A nanobody against an invasion associated locus B protein: stepwise mutation of the binding loops

The target is invasion associated locus B, a protein from Rhodobacterales, and the sequence used here may be only one domain of it. The binder is a nanobody of 118 residues, which contacts the target through its three complementarity-determining regions (CDR1 to CDR3) and some neighbouring framework residues. Both chains are numbered sequentially from their first residue, so the nanobody numbers do not follow an antibody scheme.

Target sequence: MGLKSRLLALCLCLAAPAVAQAQDALWPVYVQDNPTRCWIVSTPTDTVASRDGQDVSDNISRDEVLLFVSFWPEDGRVGEISYTGGYQFAVGSTVSLVVGSLAVEMFTEGPMSWAGSPEDDARIIAAMRDGSEVVVTATSTRGTEVADTFNPQGFALAMDDAQVRCAP

Starting nanobody sequence: QVQLQESGGGLVQAGGSLRLSCAGSGRMSSVLTMAWFRQAPGKEREFVSSILMASGSAVYRDSVKGRFTIARDNAANAVYLQMNSLKPEDTAVYYCAALLFPDLERYWGQGTQVTVSS

Modelled complex:
């Protein structure tokens, strides 16, 4: 009974130690040396857009869309959240970042945005490590509201890798 | 510096298919994404699709989802755009672009014409 069950588990373990097919790496790590700098980045898994109350998701103009975490340990900057929507944000607007129960308004300049404090960066990162999806909503200079969804799968491992490779 | 060269454009009937290629040279190890943009006469250049070169994760403009597929070949420093079920409104010059880590500088190819006839 128990030996037969343990041997069946060991036979399954002969298959189980085999590396499962590689999961998609949704959060690749990029490293520069001299100076040391890391990025972990992802792209949206879903986008919806509206203008004047109409769905325009199939007709928006944008460049590449990225959510990323930056590490510049020589500058004491380790784990900064940034988002580009691939379009110019409306002047004076903020970007709304929601992850789990956390909502953060991000500052904007042109097509770029960032959280306003290291404390907000850390809270966003913790929620993403815990597996919460990120929804980022912003408004373009044309009045188009765009919501991008990012999948946190693999984020925790990418953060661990970047924190080692770009340690202070 | 990165140099990009597109190929595979041409004339095709509506409902047909084309495959665009973009070959890159130079500092390709610094490339974060490669992307396809297009510009129709009298219109602004618009995003079509991008791919993260390290992961293969792809993003599409909604109007091309299910019809276009972006693919990468890191060994060849290349990306491809398979365009199926082509429509006259897909008529444009298609540009390849590369976005580089860490400064997010963008480099452009010279473009390839795609013309879809009714």
């Amino acid at each position: 009974m128990g030996l037969k069950s343990r041997l069946l588990a060991l036979c399954l373990c002969l298959a189980a130690p085999a590396v499962a097919q590689a999961q998609d790496a949704l959060w690749p790590v990029y490293v520069q040396d001299n100076p040391t700098r890391c990025w972990i980045v992802s792209t949206p898994t879903d986008t919806v857009a509206s203008r004047d109350g109409q769905d325009v998701s199939d007709n928006i103009s944008r460049d590449e869309v990225l959510l990323f975490v930056s590490f510049w340990p020589e500058d004491g900057r380790v784990g900064e959240i940034s988002y580009t929507g691939g379009y110019q944000f409306a002047v004076g607007s903020t970007v709304s970042l929601v992850v789990g129960s956390l909502a953060v308004e991000m500052f904007t300049e042109g097509p770029m945005s960032w959280a306003g404090s290291p404390e907000d960066d850390a809270r966003i990162i913790a929620a993403m490590r815990d597996g919460s999806e990120v929804v980022v909503t912003a408004t373009s200079t044309r009045g188009t509201e765009v919501a991008d969804t990012f999948n946190p799968q693999g984020f925790a491992l990418a953060m661990d890798d970047a924190q080692v490779r770009c340690a202070p | 510096q990165v140099q990009l060269q597109e190929s595979g454009g041409g004339l095709v009937q509506a409902g047909g298919s084309l495959r665009l290629s973009c070959a890159g040279s130079g500092r390709m190890s610094s490339v974060l994404t490669m992307a396809w943009f297009r510009q129709a006469p009298g219109k602004e250049r618009e995003f079509v699709s991008s791919i993260l070169m390290a992961s293969g994760s792809a993003v599409y403009r909604d109007s091309v989802k299910g019809r276009f597929t972006i693919a990468r070949d890191n060994a060849a420093n290349a990306v491809y755009l398979q365009m199926n079920s082509l429509k006259p409104e897909d008529t444009a010059v298609y540009y390849c672009a590369a976005l580089l880590f860490p400064d997010l500088e963008r480099y452009w190819g010279q473009g390839t014409q795609v013309t879809v006839s009714s």

The site on the target combines a greasy strand surface with charged edges. Tyr30, Trp39, Val41, Leu66, Phe68 and Met112 supply the aromatic and hydrophobic area. Asp58, Asp63 and Glu64 form an acidic edge, while Arg37 and Arg142 are basic. The loop from Asp24 to Pro28, together with Thr43 and Pro44, borders the region reached by CDR2. In the starting design, CDR1 lies over Tyr30 and Val41, CDR2 meets Pro28 and Thr43, and CDR3 spans Tyr30, Trp39 and the acidic edge.

Structures and effects alike are computed, not measured: each effect comes from comparing how a structure prediction model scores the interfaces. Each step is compared with the current lead, which is at first the starting design.

1. The first step combines three mutations, Leu32 to Tyr in CDR1 with Leu104 to Asp and Arg106 to Lys in CDR3. The triple variant is predicted to destabilize the complex strongly, and the starting design remains the current lead. There, Leu32 lies against Tyr30 and Val41 of the target, Leu104 covers Trp39 and Met112, and Arg106 forms salt bridges with Asp63 and Glu64. The model no longer places the variant with confidence. An acidic Asp104 is probably unwelcome beside Trp39 and Met112, although the three effects cannot be separated.

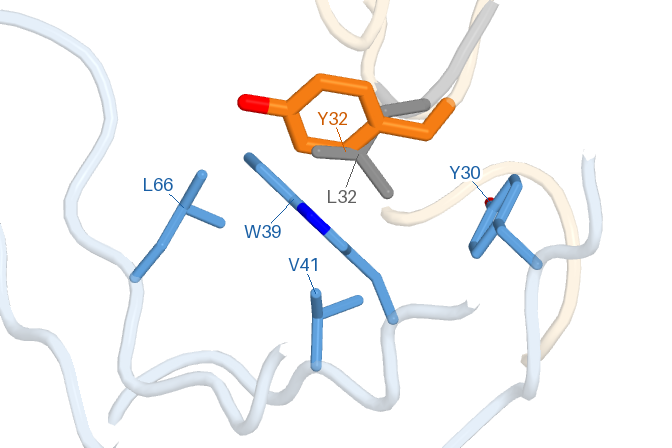
Leu32 to Tyr laid onto the earlier design's pose, with the old side chain in gray, the new one in orange, and target residues Tyr30, Trp39, Val41 and Leu66 in blue. Here and below, any dashes link polar atoms that lie close in one sampled model; the text follows the consensus of the predictions, so the two can differ.

2. Leu52 to Phe in CDR2 and Arg106 to Leu in CDR3 are made together. The pair is predicted to bind much more weakly, so the current lead is unchanged. Leu52 touches Pro28, Ser42 and Thr43 in the lead, and Arg106 pairs with Asp63 and Glu64. Neither new residue has a reliable placement. Leu106 carries no charge and cannot replace those salt bridges, which may account for part of the loss.

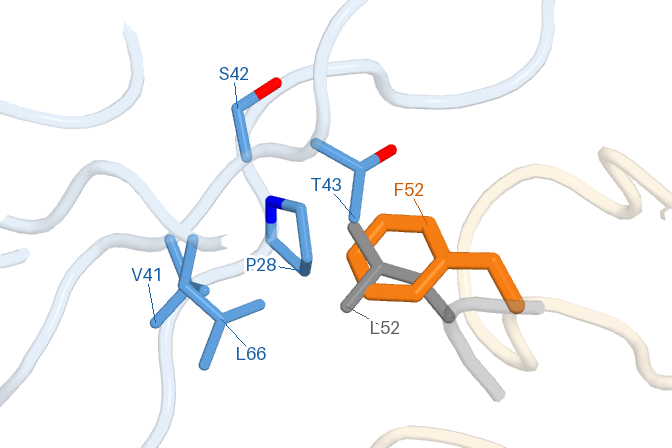
Leu52 to Phe, with target residues Pro28, Val41, Ser42, Thr43 and Leu66.

3. This step joins Ala35 to Asn in CDR1, Val59 to Phe in CDR2 and Asp103 to Tyr in CDR3. A large destabilization of the complex is predicted, and the starting design stays in place. Ala35 makes only slight contact with Glu64, Val59 rests on Thr43, and Asp103 forms a salt bridge with Arg37. The prediction offers no dependable interface for the variant. Tyr103 lacks the negative charge that faces Arg37, a plausible contributor, but the other two mutations may matter as much.

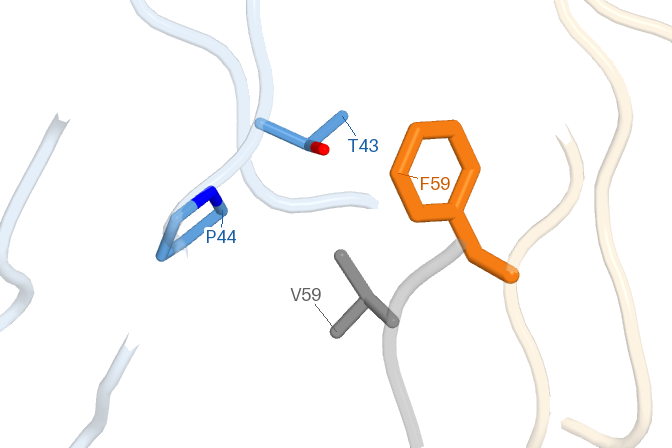
Val59 to Phe, with target residues Thr43 and Pro44.

4. Leu32 to Ile, Leu52 to Trp and Pro102 to Lys change one residue in each CDR. Together they are predicted to bind far more weakly, and the current lead is kept. Before the change, Leu32 sits on Tyr30 and Val41, Leu52 on Pro28, Ser42 and Thr43, and Pro102 on Arg37. Afterwards the model cannot settle on an interface. Trp52 is much bulkier than leucine and may not fit the space beside Pro28, though the step does not isolate it.

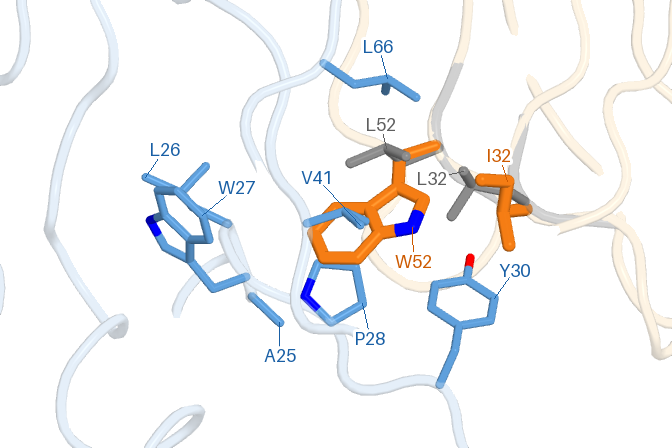
Leu52 to Trp and Leu32 to Ile laid onto the earlier design's pose, with target residues Ala25, Leu26, Trp27, Pro28, Tyr30, Val41, Leu66 and others nearby.

5. Two CDR3 mutations, Phe101 to Leu and Arg106 to Lys, are introduced together. The variant is predicted to stabilize the complex and becomes the current lead. Leu101 keeps its contacts with Tyr30 and Trp39 but gives up those with Val31 and Gln32, while Lys106 retains both salt bridges, to Asp63 and Glu64. Elsewhere, Leu32 and Leu104 now reach Phe68, and Thr33 loses its hydrogen bond to Glu64. The added hydrophobic contact with Phe68 may help, but the contacts do not show which mutation is responsible.

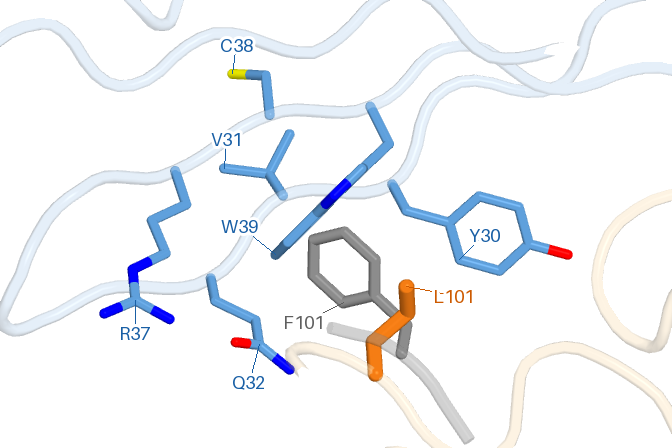
Phe101 to Leu, with target residues Tyr30, Val31, Gln32, Arg37, Cys38 and Trp39.

6. Leu52 to Phe is tried on the new lead, this time with Leu99 to Ser in CDR3. The pair is predicted to destabilize the complex by a wide margin, so the lead from step 5 carries forward. In that lead, Leu52 meets Pro28 and Thr43, and Leu99 lies against Glu64. No trustworthy position is found for either replacement. As with Trp52, the larger ring of Phe52 may be hard to accommodate, but Ser99 changes at the same time.

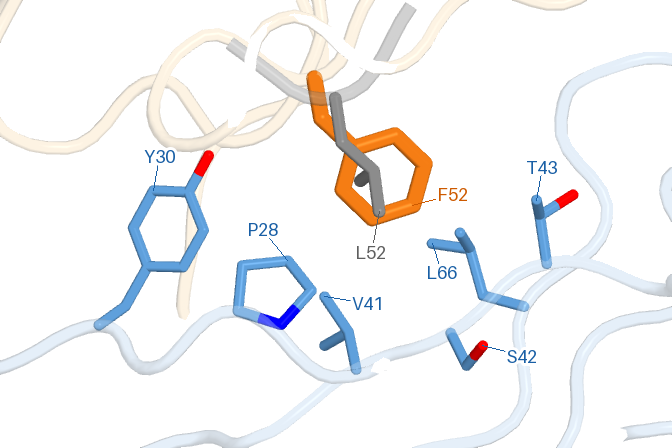
Leu52 to Phe, with target residues Pro28, Tyr30, Val41, Ser42, Thr43 and Leu66.

7. Thr33 to Asn in CDR1 is combined with Leu101 to Phe and Pro102 to Leu in CDR3. Much weaker binding is predicted, and the current lead does not change. Thr33 has only light contact with Glu64 and Leu66, Leu101 covers Tyr30 and Trp39, and Pro102 touches Arg37 and Trp39. The variant's interface is left unresolved. Phenylalanine was present at 101 in the starting design, so the contacts alone do not explain so large a loss.

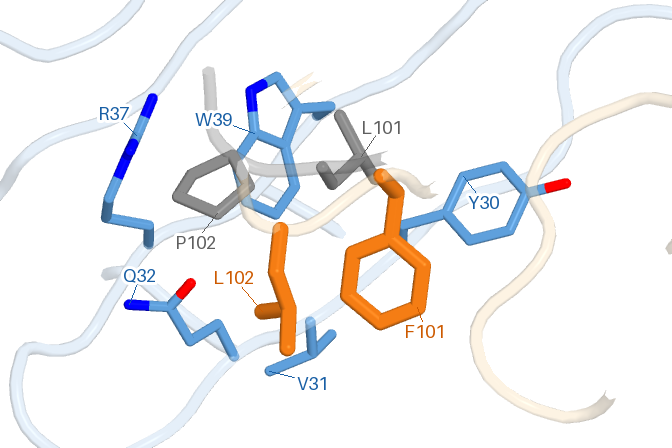
Leu101 to Phe and Pro102 to Leu, with target residues Tyr30, Val31, Gln32, Arg37 and Trp39.

8. The mutations here are Thr33 to Ile and Pro102 to Phe. This double variant is predicted to bind far more weakly than the current lead, which is retained. Pro102 lies on Arg37 and Trp39, whereas Thr33 contributes little, near Glu64 and Leu66. The model reaches no firm pose after the change. Phe102 is larger than proline, as Lys102 and Leu102 were, so limited room is a possible reason.

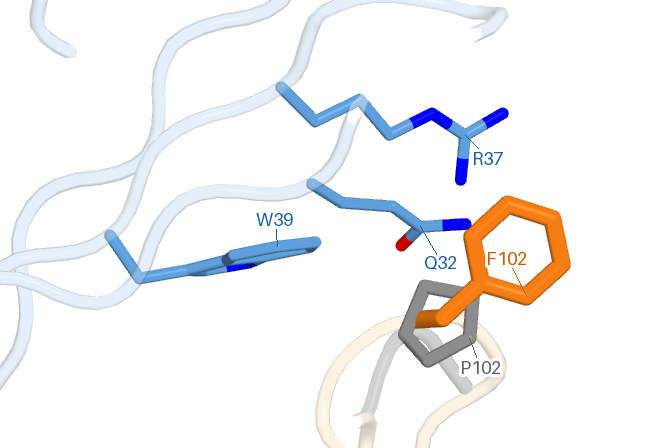
Pro102 to Phe, with target residues Gln32, Arg37 and Trp39.

9. Ser55 to Lys in CDR2 and Leu101 to Gln in CDR3 are made in one step. The complex is predicted to be strongly destabilized, and the current lead stands. Ser55 contacts Pro28, and Leu101 covers Tyr30 and Trp39. Neither contact can be traced in the variant with any assurance. Gln101 puts a polar side chain where a hydrophobic one met two aromatic residues, a likely but unproven cause.

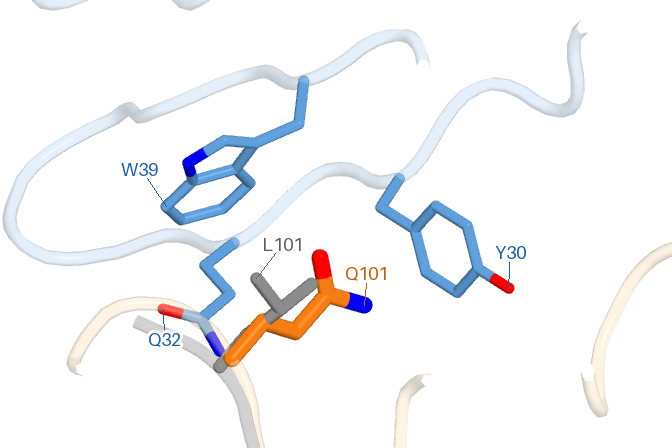
Leu101 to Gln laid onto the earlier design's pose, with target residues Tyr30, Gln32 and Trp39.

10. Thr33 to Lys and Ala35 to Met in CDR1 join Gly56 to Arg in CDR2. The triple variant is predicted to bind much more weakly, leaving the current lead as it was. The original residues do little at the interface: Thr33 and Ala35 are only marginally in contact with the target, and Gly56 has no lasting contact. The new arrangement is uncertain. Lys33 might have been expected to suit the nearby Glu64, so the contacts do not explain the result.

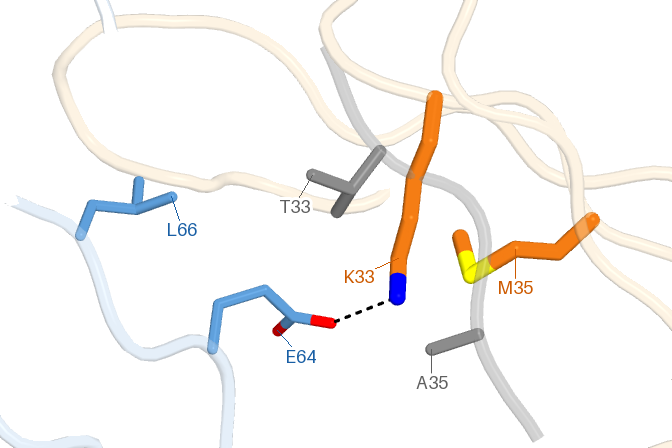
Thr33 to Lys and Ala35 to Met, with target residues Glu64 and Leu66.

11. A single mutation, Ala54 to Asn in CDR2, is tested. It is predicted to stabilize the complex by a large margin and gives a new current lead. Ala54 touches Pro28 and Tyr30 and has a backbone hydrogen bond to Tyr30. Asn54 keeps that bond and the contact with Tyr30, loses the one with Pro28, and adds a side-chain hydrogen bond to the backbone of Val29. Nearby, the backbone of Met53 bonds to Tyr30, and the Ser55 side chain bonds to the backbone of Ala25. The polar side chain of Asn54, able to hydrogen bond where alanine's cannot, probably underlies the gain.

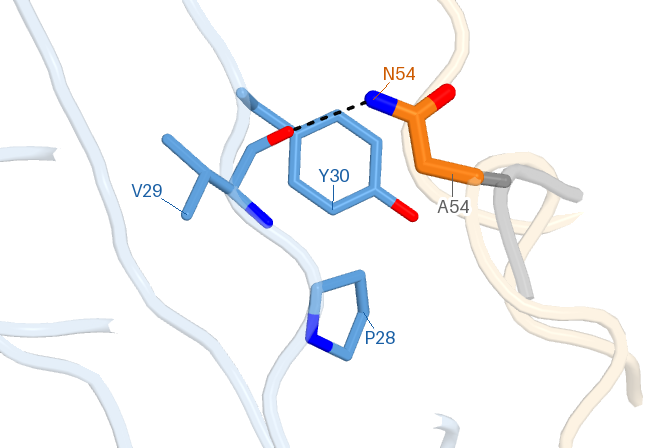
Ala54 to Asn, with target residues Pro28, Val29 and Tyr30.

12. Thr33 to Ser is paired with Lys106 to Arg. The predicted stability is essentially unchanged, and the lead from step 11 is kept. Ser33 gains a hydrogen bond to Glu64, while Arg106 preserves the salt bridges to Asp63 and Glu64 and adds contact with Asp63. Against this, framework Phe37 loses its contact with Glu64. Arginine and lysine are both positively charged, which fits the small overall effect.

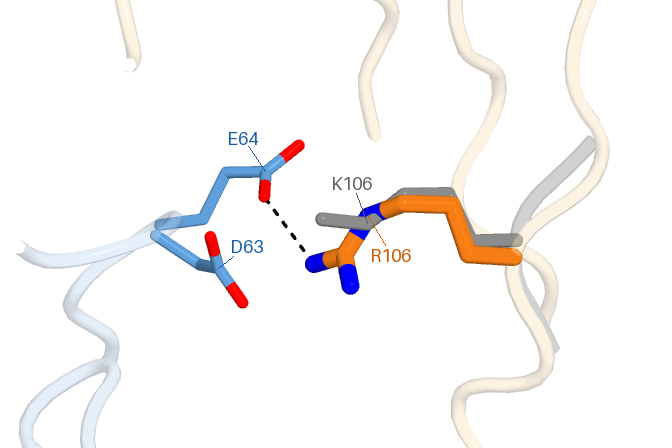
Lys106 to Arg, with target residues Asp63 and Glu64.

13. Thr33 to Ser returns, now with Met53 to Trp and Ser57 to Lys in CDR2. The combination is predicted to bind more tightly and becomes the current lead. Ser33 has only a faint contact with Glu64, and Trp53 keeps the backbone hydrogen bond to Tyr30 that Met53 made. Ser57 bonded through its side chain to the backbone of Ala25; Lys57 instead contacts Leu26 and hydrogen bonds to Thr43. The longer lysine may simply reach more of the target, but the step does not isolate its share.

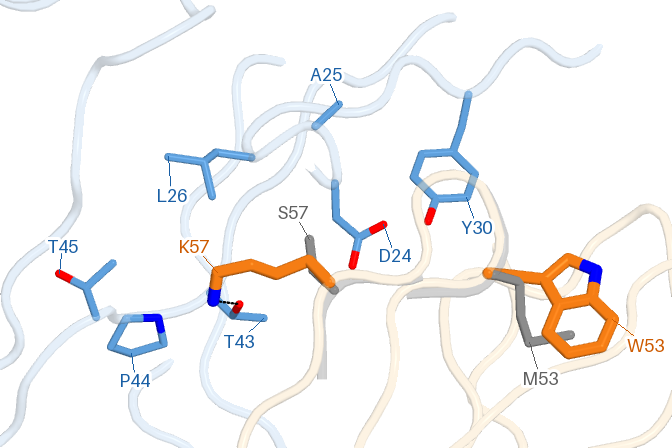
Ser57 to Lys and Met53 to Trp, with target residues Asp24, Ala25, Leu26, Tyr30, Thr43, Pro44 and Thr45.

14. Leu32 to Ala and Lys106 to Arg are combined. A large loss of predicted stability follows, and the lead from step 13 remains. Ala32 keeps its backbone hydrogen bond and its contact with Tyr30 but no longer reaches Val41 or Phe68. Arg106 pairs with Glu64 but not Asp63. Ser33 gains a hydrogen bond to Glu64, yet Phe37 loses contact with Glu64, and the hydrogen bonds from Arg61 to Asp58 and from Leu101 to Gln32 disappear. The small alanine side chain probably leaves part of the hydrophobic surface uncovered.

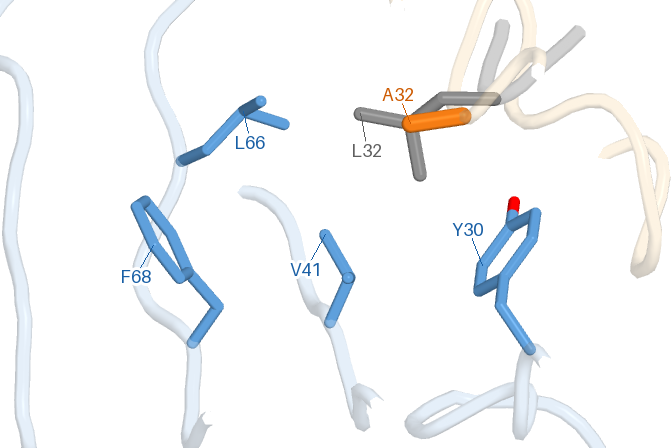
Leu32 to Ala, with target residues Tyr30, Val41, Leu66 and Phe68.

15. Ser55 to Thr and Leu101 to Asp are introduced together. The variant is predicted to bind far more weakly, and the current lead holds. Ser55 hydrogen bonds to the backbone of Ala25 and touches Ala25 and Pro28. Leu101 covers Tyr30 and Trp39, with a backbone hydrogen bond to Gln32. The model cannot position the changed loops reliably. A charged Asp101 is poorly suited to the aromatic surface, which may explain some of the loss, with the share of Thr55 unknown.

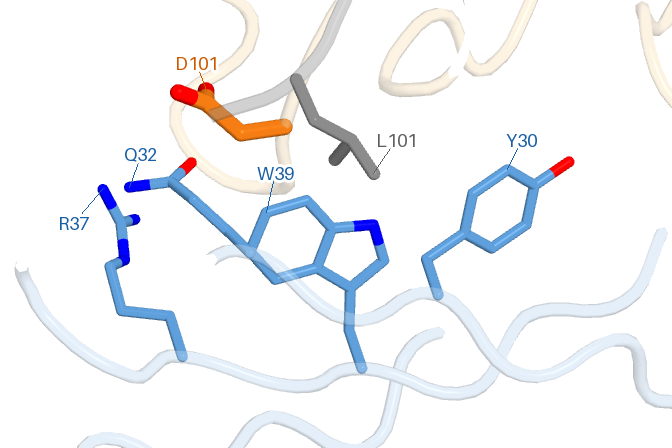
Leu101 to Asp, with target residues Tyr30, Gln32, Arg37 and Trp39.

16. Asn54 to Val is combined with Leu101 to Ser. The pair is predicted to destabilize the complex greatly, so the lead from step 13 is again retained. Asn54 bonds to the backbone of Val29 through its side chain and to Tyr30 through its own backbone, while Leu101 covers Tyr30 and Trp39. The variant yields no interface that can be read with confidence. Val54 cannot make the side-chain hydrogen bond to Val29, a probable factor alongside the loss of leucine at 101.

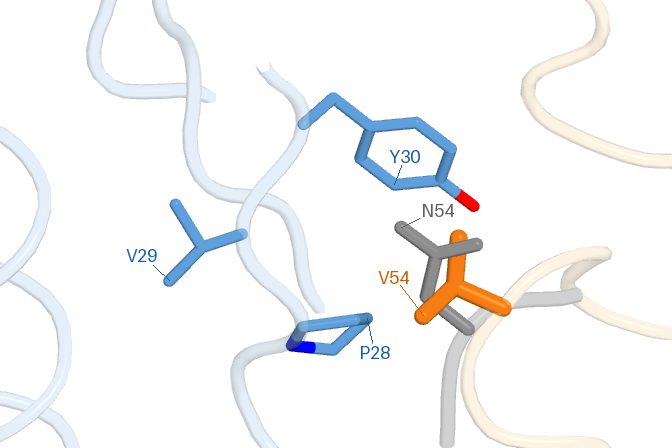
Asn54 to Val, with target residues Pro28, Val29 and Tyr30.

The best design overall is therefore the lead from step 13, which is predicted to bind far more tightly than the starting design. It carries Ser33, Trp53, Asn54, Lys57, Leu101 and Lys106.

Final nanobody sequence: QVQLQESGGGLVQAGGSLRLSCAGSGRMSSVLSMAWFRQAPGKEREFVSSILWNSGKAVYRDSVKGRFTIARDNAANAVYLQMNSLKPEDTAVYYCAALLLPDLEKYWGQGTQVTVSS

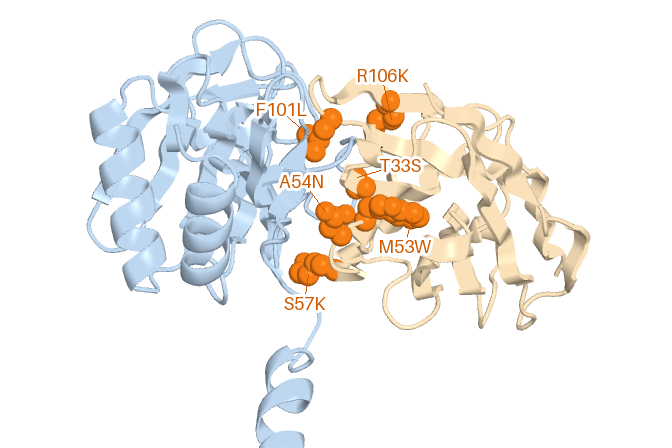
The whole final complex, with the target in pale blue, the binder in pale orange, and the side chains that differ from the starting design as orange spheres.

What this target wants from a binder, as far as the predictions go, is a hydrophobic centre held in place by polar and charged contacts. At the centre, they favor leucine at 32, over Tyr30, Val41 and Phe68, and leucine at 101, over Tyr30 and Trp39. Tyrosine, isoleucine and alanine at 32 all appear in much weaker variants, as do glutamine, aspartate and serine at 101, though always with other mutations. Phenylalanine at 101 is less clear, since it serves in the starting design but also appears in a failed combination.

In CDR2, the clearest lesson is asparagine at 54, the only mutation tested alone, whose side chain hydrogen bonds to the backbone of Val29. Serine at 55 is best left alone, and lysine at 57 is promising but unproven by itself. Leucine at 52 is preferable to phenylalanine or tryptophan, which appear only in much weaker combinations.

Towards the acidic edge, position 106 calls for a positive charge to meet Asp63 and Glu64. Lysine and arginine both serve, whereas uncharged leucine appears only in a strongly weakened pair. Serine is tolerated at 33, while asparagine, isoleucine and lysine there occur only in poor combinations. The predictions also advise against replacing Pro102 with a larger residue, placing an acidic residue at 104, or giving up the negative charge at 103 that can face Arg37, with the caution that none of these changes was tested alone.